# Antibody Fv Design Against a Cyanobacterial Plasmid Maintenance Killer Protein

The target is a plasmid maintenance system killer family protein from unclassified Cyanobacteriota.

Target sequence (residues cited without a prefix): MIRSAGDKRTKRFLEGDRVKECEQISRKAQLLLRQLNRAKTLQDVSSPRYNRLHQLKGELKEFYSLSIDKQYRIIFRWDSENGDAHDVGITDYH

Starting Fv (heavy chain H: and light chain L:, each numbered sequentially): VH: EVQLVESGGGLVQPGKSLKLSCEASGFTLSDYDMHWVRQAPGRGLESVAYIDDDGDEIKYADAVKGRFTVSRDNAKNLLFLQMNILKSEDTAMYYCARADGGTLYWGQGTMVTVSS VL: DIQMTQSPSSLPASLGDRVTINCQASQDIFFYLNWYQQKPGKAPKLLIYYAELLEDGVPSRFSGSGSGRDSSFTISSLESEDIGSYYCQQGKEPPLTFGPGTKLEIK

Here is the predicted structure of the unmutated complex.
């Protein structure tokens, strides 16, 4: 279950606000966030492989990534004991 | 324009082999997983083979395991289906399909008829 | 493998009718469910992806819904050009699998 957003833009998006920076990906992002919100394990979001679920490296090593498309992804921390996602963010690959 | 063009179909006797090709254009084949899907005359759609974007993961329908081989040449934007030991039940239209997040975009198909 | 079922198998309907086709998966596929239209002698054409998203160029009378194991497809007002076969397909994991199809006929 999604418990927190990692930034104000993502929080507004999760609350249903129209976010200009996310407009082009809004429907896909909402569907992926719905899957993440229902997930009880990371395996629940690892399929299909097109989600490209993986753990980030370096400073973000506690984060996981799900691809929205080639430009954008969802990042989050995962609490395996409770099946919860924290600090959820929508970001580009830069 | 995105296009998938299948070729290599035809009439063939049982027990013989046939190789299908699919030429992709308008996109980079190596960015996508690819599928072969077939449809026997008057029947539904049936997945035949799956190959991921770099060719590391391959899956087959049970009915064709050990007889069919899918492969890809990403440098040439080509997908292949080698069909060995053909049976009458393999008679079908064969479609090449590009997968985009598990959603399929189809070529026009090539007909394979296996008959004495 | 994820098995797909679909009902009805044949659907006679009148022009202007609201038409609904149902699809079930053998396991949870979330929203990874697509709908295709196939006219005789033609390749399948994508109508709906991710259970509810309309493909570009597809008329708004077509819609989809569903999550988990159950999904449905609706034509709000049947037109003569909608005759053909309709297939659901799970996109969650390979091998991608299809429902057996629904033949839509004008009576």
């Amino acid at each position: 279950m999604i418990r927190s957003a990692g930034d104000k833009r993502t929080k507004r998006f999760l609350e249903g606000d129209r976010v200009k920076e996310c407009e082009q990906i809004s429907r896909k992002a909402q569907l992926l966030l719905r899957q993440l919100n229902r997930a009880k394990t990371l395996q629940d979001v690892s399929s299909p492989r097109y989600n490209r679920l993986h753990q980030l490296k370096g400073e973000l090593k506690e984060f996981y990534s799900l691809s929205i498309d080639k430009q954008y992804r969802i990042i989050f921390r995962w609490d395996s004991e409770n099946g919860d996602a924290h600090d959820v963010g929508i970001t580009d690959y830069h | 324009e995105v296009q998938l063009v299948e070729s290599g179909g035809g009439l063939v006797q049982p027990g013989k082999s046939l190789k299908l090709s699919c030429e992709a254009s308008g996109f980079t084949l190596s960015d996508y997983d690819m599928h072969w899907v077939r449809q026997a005359p008057g029947r539904g759609l049936e997945s035949v083979a799956y190959i991921d974007d770099d060719g590391d993961e391959i899956k087959y329908a049970d009915a064709v395991k050990g007889r069919f081989t899918v492969s890809r040449d990403n440098a040439k934007n080509l997908l292949f289906l080698q069909m060995n030991i053909l049976k009458s039940e393999d008679t079908a239209m064969y479609y090449c399909a590009r997968a985009d997040g598990g959603t399929l975009y189809w070529g026009q198909g090539t007909m394979v008829t296996v008959s004495s | 493998d994820i098995q797909m079922t679909q009902s009805p198998s044949s659907l006679p309907a009148s022009l202007g009718d609201r038409v609904t086709i149902n699809c079930q998966a053998s396991q949870d596929i979330f929203f990874y469910l697509n709908w295709y239209q196939q006219k005789p002698g033609k390749a399948p054409k994508l109508l709906i992806y991710y259970a509810e998203l309309l493909e570009d160029g597809v008329p708004s009378r077509f819609s989809g819904s569903g999550s988990g194991r159950d999904s449905s497809f609706t034509i709000s007002s049947l037109e003569s050009e909608d005759i053909g076969s309709y297939y659901c397909q799970q996109g969650k994991e390979p091998p991608l699998t299809f429902g057996p199809g629904t033949k839509l006929e004008i009576k």

All structures and binding outcomes here come from computation, not experiment.

1. The replacement L:L53->V is predicted to be deleterious relative to the starting design, which serves as the reference. In CDR-L2, L:L53 rests against the target's helical residues R27 and L31. Valine is shorter and branches nearer the backbone, so it may not reach them, although the mutant cannot be placed reliably enough to tell.

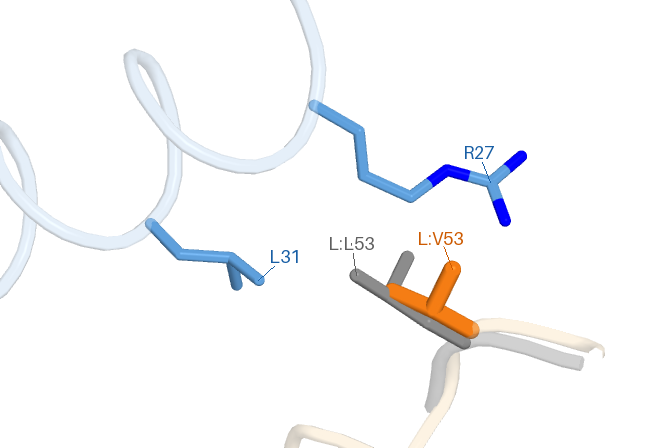
L:L53->V beside R27 and L31, with the old side chain gray, the new one orange and target residues blue. Only one of the repeated predictions is pictured each time, with dashes for its possible hydrogen bonds; the discussion ignores those that don't recur across predictions.

2. Mutant H:D52->L/L:F31->Y/L:Y32->V is less likely to bind, by the model. In the reference, H:D52 grazes R49, while in CDR-L1, L:F31 lies against L31, L32 and Q35. L:Y32 hydrogen-bonds to Q35 and N51 and leans on Q35 and P48. Valine cannot form those side-chain bonds, a plausible cost, but the mutant's pose is uncertain and no replacement is isolated.

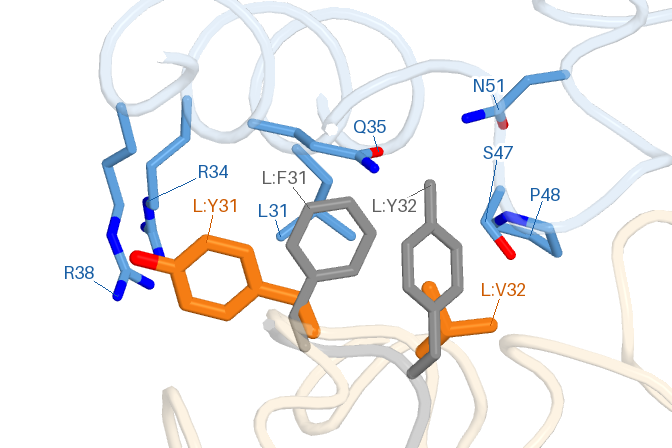
L:F31->Y/L:Y32->V with L31, R34, Q35, R38, P48 and N51.

3. Combining L:D28->W/L:Y32->V/L:E52->Y is predicted to be strongly deleterious. L:D28 and L:E52 form salt bridges with R38 and R34, respectively, which neutral aromatic rings cannot reproduce. The hydrogen-bonding L:Y32 also goes. No dependable pose emerges, and the losses may well compound.

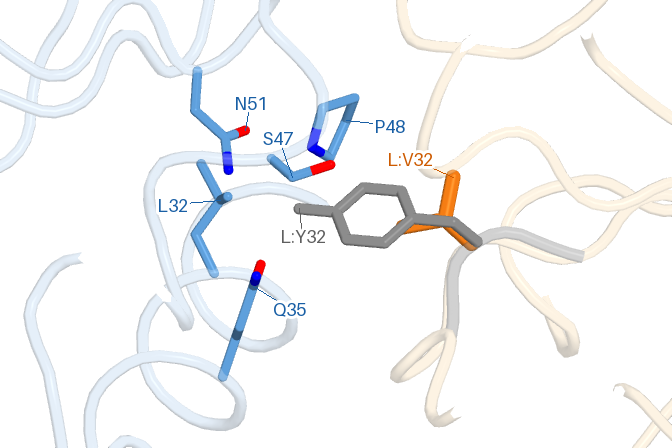
L:Y32->V overlaid on the reference pose near Q35, P48 and N51.

4. With H:Y50->L/L:E52->W/L:L53->R, the Fv is much less likely to bind, by the model. H:Y50 only skims R49, but L:E52 pairs with R34 and L:L53 covers R27 and L31. Removing an acid and adding a base beside two target arginines probably makes a poor charge match, though the mutant's placement is unresolved.

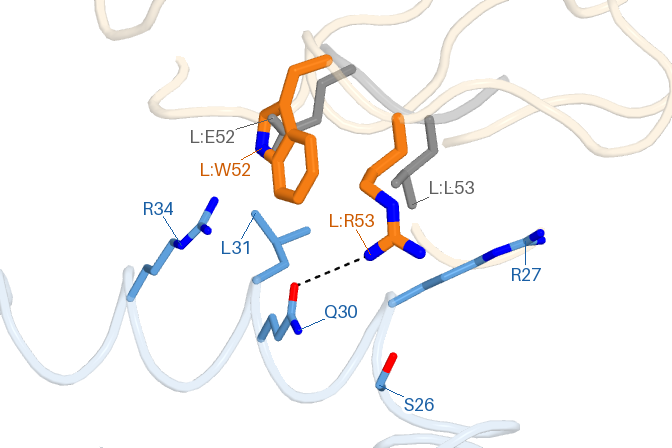
L:E52->W/L:L53->R alongside R27, Q30, L31 and R34.

5. The set H:G102->E/L:F30->G/L:L53->F is predicted to be deleterious. H:G102 in CDR-H3 lies at the fringe of Y50, L:F30 contacts Q35, and L:L53 meets R27 and L31. The mutant deletes one ring and adds bulk at two other sites. Without a trustworthy pose, lost packing cannot be distinguished from crowding.

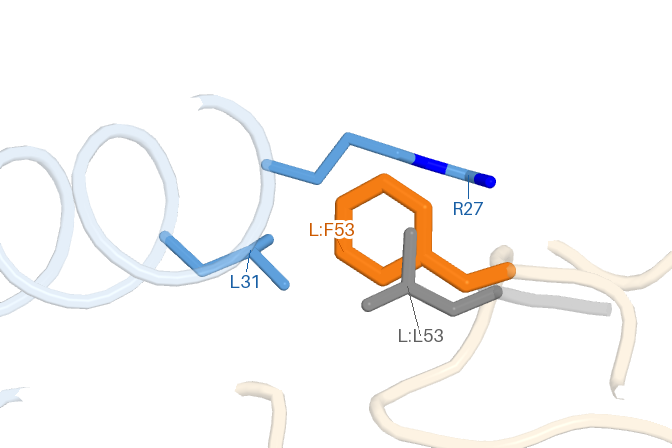
L:L53->F superposed on the reference pose beside R27 and L31.

6. By the model, L:D28->N/L:L54->P/L:E93->D is less likely to bind, and its orientation is uncertain. Asparagine retains the size of L:D28 but lacks the charge that pairs with R38. L:L54 and L:E93 have only marginal contacts, with R27 and S47, although proline could also distort CDR-L2.

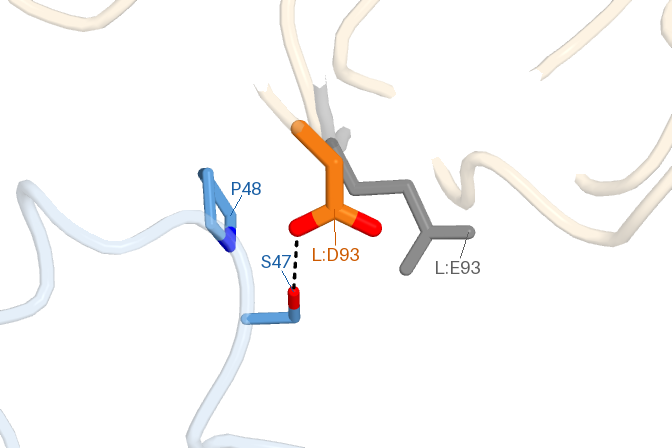
L:E93->D next to S47 and P48.

7. H:G101->R is predicted to be beneficial. Where glycine merely brushes Y50, arginine extends from CDR-H3 to lie against that residue and hydrogen-bond to N51 and the backbones of Y50 and S67. L:Y32 loses its packing against Q35, but the new bonds apparently outweigh this. A base can thus suit this arginine-rich target where it finds acceptors. The mutant becomes the reference.

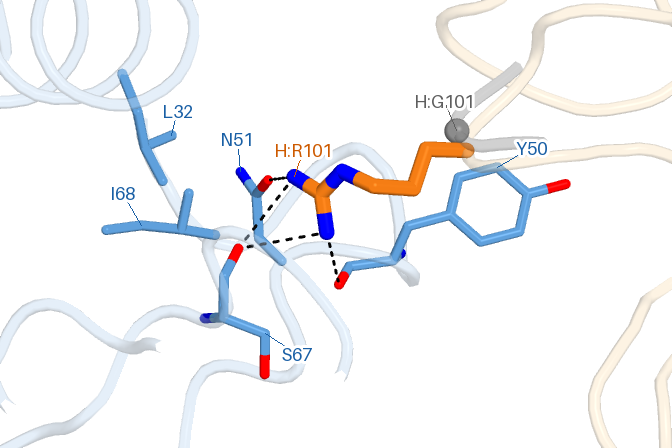
H:G101->R among Y50, N51, S67 and I68.

8. Mutant H:R101->G/L:F31->H/L:L53->V is predicted to be strongly deleterious. Restoring glycine removes the arginine's hydrogen bonds, while the other replacements alter two hydrophobic residues that contact L31. Weakening both patches together may explain the result, but no credible complex is available to confirm it.

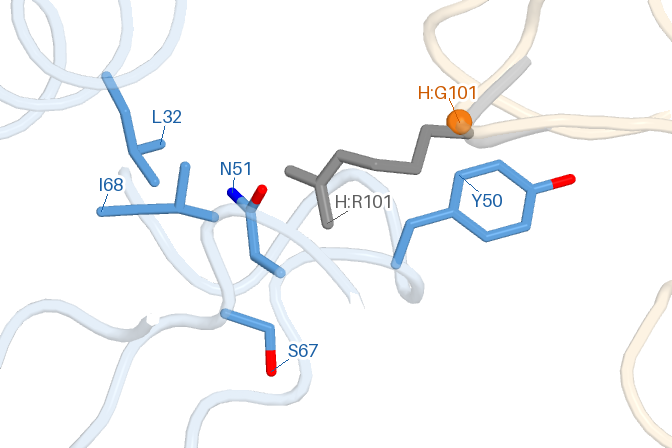
H:R101->G overlaid on the reference pose near Y50, N51 and S67.

9. L:Y32->L makes the Fv far less likely to bind, by the model, and leaves it without a settled pose. The tyrosine hydrogen-bonds to Q35 and N51 while resting on P48. Leucine offers hydrophobic bulk but neither ring nor hydroxyl. This single replacement shows that the prediction depends heavily on L:Y32, probably for both its shape and its polarity.

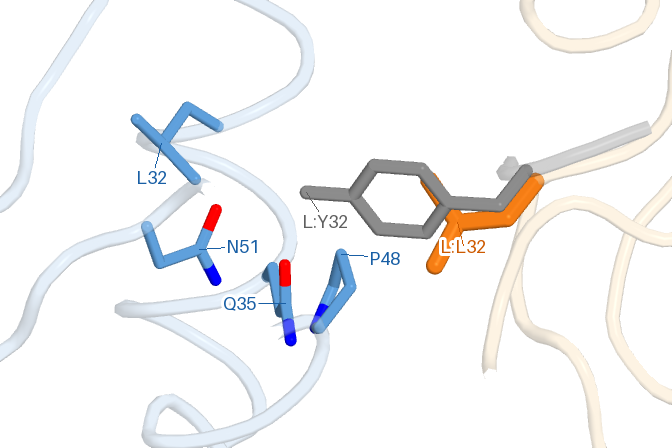
L:Y32->L superposed on the reference pose beside Q35, P48 and N51.

10. Replacing three tyrosines, H:Y32->H/H:Y50->N/L:Y50->N, is predicted to be deleterious. The heavy-chain positions lose faint contacts with K70 and R49. In CDR-L2, L:Y50 lies against K28 and L31, whereas asparagine scarcely reaches L31. H:R101 also loses its bond to the S67 backbone. Reduced coverage of the target helix is a likely contributor.

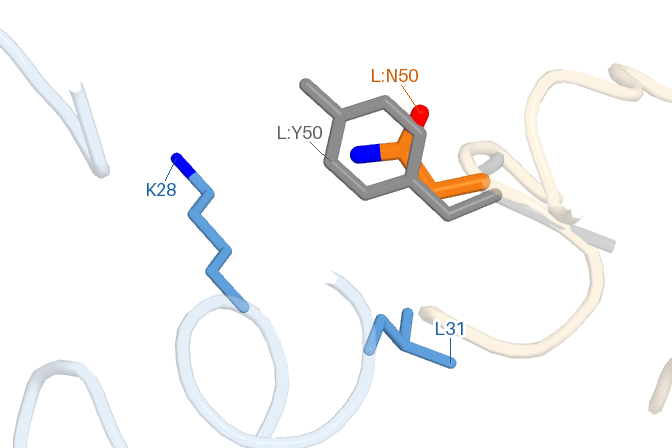
L:Y50->N beside K28 and L31.

11. The combination H:D31->Y/H:D33->N/L:Y50->F is much less likely to bind, by the model. It removes the CDR-H1 acids that pair with K70 and R49, respectively, while preserving a ring at the position facing K28 and L31. The lost charges are the more obvious suspects, but the mutant's geometry is undetermined and the missing hydroxyl may also matter.

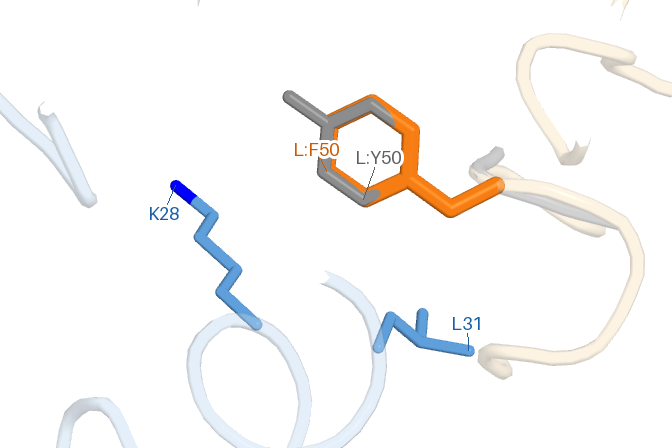
L:Y50->F with K28 and L31.

12. H:Y32->S is predicted to be neutral, so the reference is unchanged. The tyrosine only grazes K70, and serine makes no lasting contact. Elsewhere, H:D53 trades R52 for K70, the H:D33 bridge to R49 disappears, and H:R101 gains contact with K28. L:Y32 gains L31 but loses its bond to N51. These shifts appear to balance.

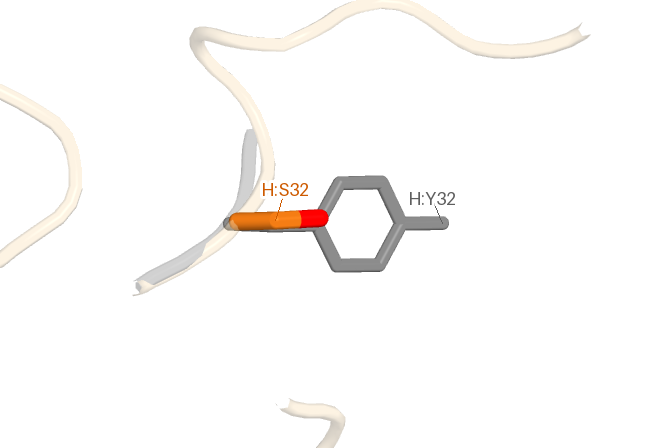
H:Y32->S with the reference Fv laid onto the mutant's pose and no target residue close enough to draw.

13. H:R101->G/L:F31->H/L:G91->D is predicted to be strongly beneficial and becomes the reference. The pose shifts. In CDR-L3, L:D91 touches and hydrogen-bonds to Y50, which glycine only skirted, and L:H31 does the same with R38, leaving L31. L:F30 gains R38 and D44, and H:D53 gains a bridge to K70. The arginine's bonds are lost, as are the L:Y32 bond to N51 and the L:L53 contacts with R27 and L31. Mutant 8 shares two of these replacements, which suggests a role for L:D91, but it also carries L:L53->V, so the comparison does not isolate the aspartate.

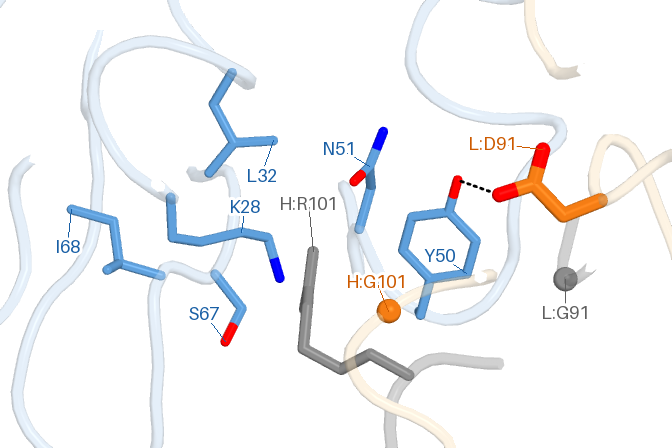
H:R101->G/L:G91->D with K28, Y50, N51 and S67.

14. The model makes H:G101->Y/L:Y32->E/L:E93->A far less likely to bind and finds no reliable placement. H:G101 and L:E93 contact the target only lightly. L:Y32, however, now rests on Q35 and P48 and hydrogen-bonds to Q35 and the D44 backbone. Glutamate would remove that ring and bring negative charge near D44, plausibly a large part of the cost.

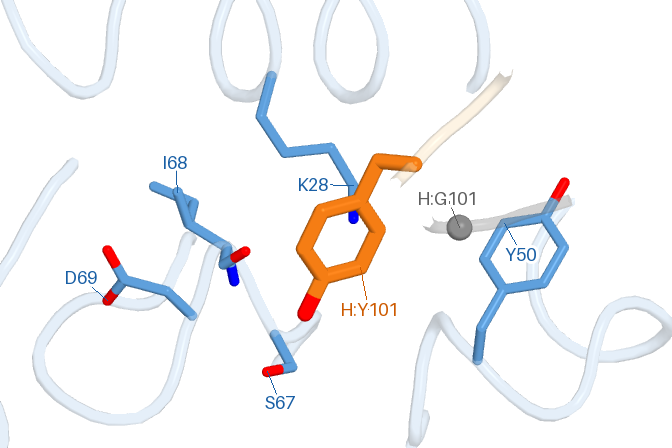
H:G101->Y overlaid on the reference pose near K28, Y50, S67 and D69.

15. L:F30->W/L:Y32->W/L:E93->D is predicted to be strongly deleterious. L:F30 sits against R38 and D44, close to the contacts of L:Y32, while L:E93 just reaches S47. Two tryptophans may overfill this stretch of CDR-L1, and the tyrosine hydroxyl is lost. With the pose in doubt, both explanations remain inferences.

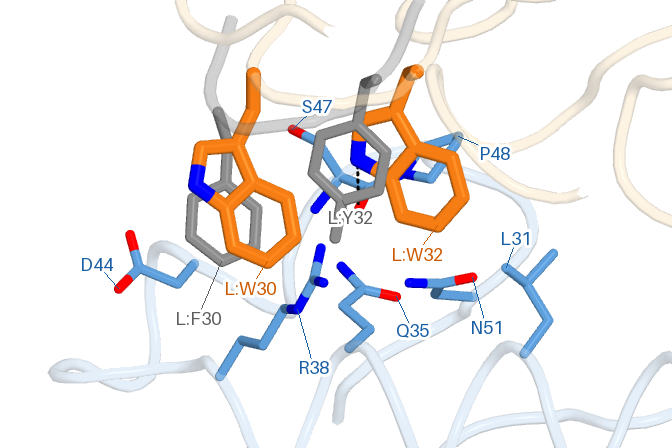
L:F30->W/L:Y32->W among Q35, R38, D44 and P48.

16. Mutant H:D31->S/H:D52->L/L:E52->R is much less likely to bind, by the model. In the reference, H:D31 only brushes K70 and H:D52 has no persistent partner, but L:E52 bridges both R34 and R38. Reversing that charge would exchange attraction for repulsion. This is the likeliest cause, although the mutant yields no convincing complex.

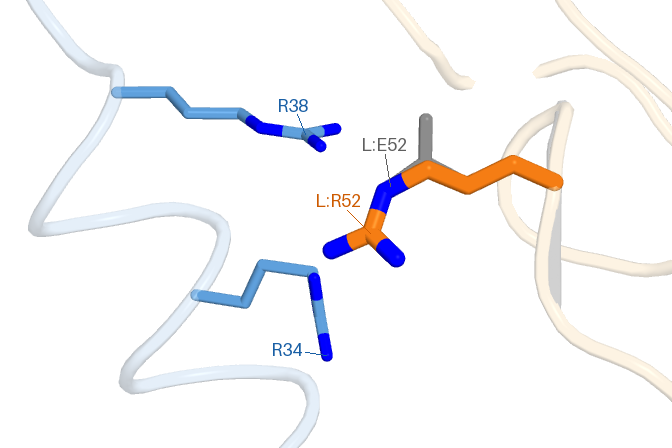
L:E52->R superposed on the reference pose beside R34 and R38.

17. H:D31->E/H:E57->Y/L:H31->Y is predicted to be beneficial, and all three replacements enter the reference. H:E31 remains peripheral to K70. In CDR-H2, H:Y57 keeps contact with R49 but gives up the salt bridge, and H:D52 now forms one. L:Y31 lies against R38 without histidine's hydrogen bond, while L:F30 gains A39. Aromatic rings pair well with arginine, which may explain the gain, but individual contributions cannot be separated.

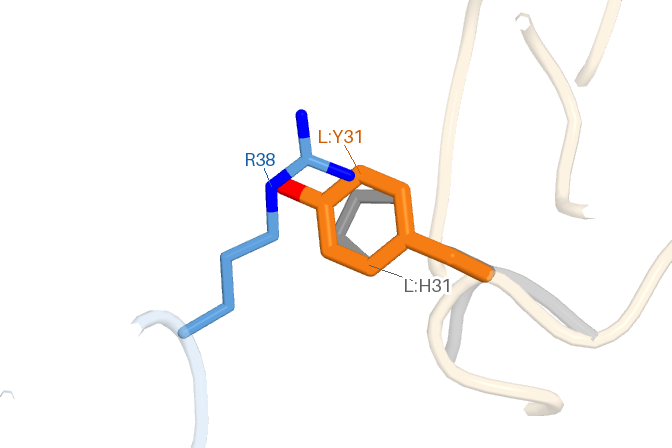
L:H31->Y beside R38.

18. H:D53->E/H:Y57->K/H:G101->L is predicted to be strongly deleterious. H:E53 retains the bridge to R52 but loses K70, and H:K57 places a positive charge near R49. H:L101 adds contacts with K28, L31 and Y50, yet L:D91 loses both its hydrogen bond and its packing with Y50. The added hydrophobic contact apparently cannot offset the polar losses and repulsion.

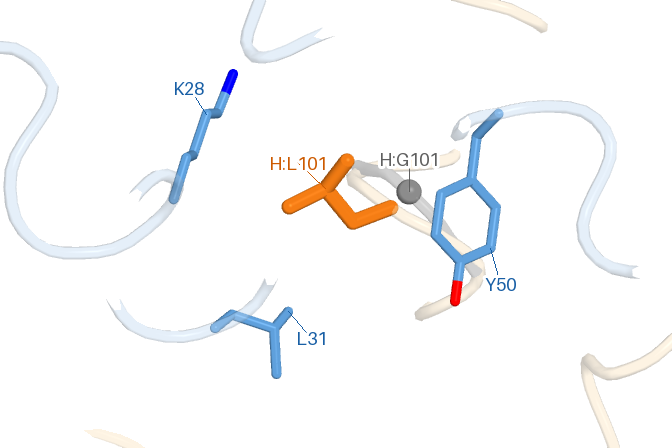
H:G101->L with K28, L31 and Y50.

Mutant 17 is the best design overall. It has a confidently modelled interface and is predicted to be far more likely to bind than the start, from which it differs by H:D31->E/H:E57->Y/L:F31->Y/L:G91->D.

Final sequence: VH: EVQLVESGGGLVQPGKSLKLSCEASGFTLSEYDMHWVRQAPGRGLESVAYIDDDGDYIKYADAVKGRFTVSRDNAKNLLFLQMNILKSEDTAMYYCARADGGTLYWGQGTMVTVSS VL: DIQMTQSPSSLPASLGDRVTINCQASQDIFYYLNWYQQKPGKAPKLLIYYAELLEDGVPSRFSGSGSGRDSSFTISSLESEDIGSYYCQQDKEPPLTFGPGTKLEIK

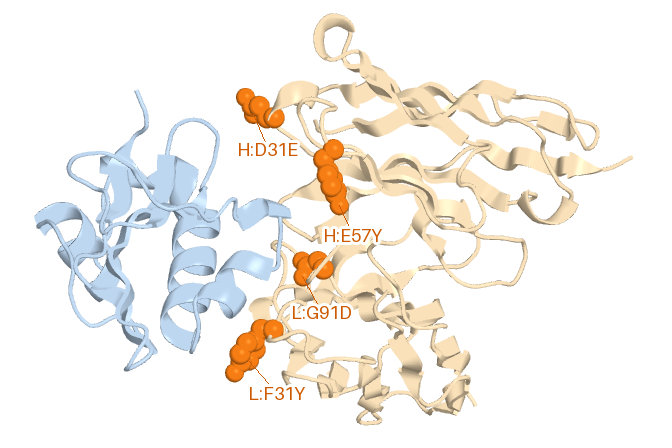
The final complex, with the target pale blue, the Fv pale orange and side chains that differ from the start as orange spheres.

The predictions favor a binder that meets this target's basic residues with acids and aromatic rings. Along the helix from R27 to R38, L:E52 pairs with R34 and R38, and L:E55 and L:D56 pair with R27. L:Y49 and L:Y50 cover L31 and neighboring arginines, while L:F30 and L:Y31 lie against R38. The best-supported individual requirement is tyrosine at L:32, which contacts P48 and hydrogen-bonds to Q35 and the D44 backbone.

Around R49, R52 and K70, the favored arrangement is aspartate at H:52 and H:53 with tyrosine at H:57. The target's Y50 appears to suit a hydrogen-bonding partner, supplied by L:D91 with glycine at H:101, or by H:R101 in the earlier pose. H:32, by contrast, tolerates serine in the one background tested.

The predictions argue against replacing L:Y32, shortening L:L53 in the starting pose, stripping away paired acids, or placing positive charge at L:52 or H:57. The last two cautions rest on combined replacements and are less certain at any single position.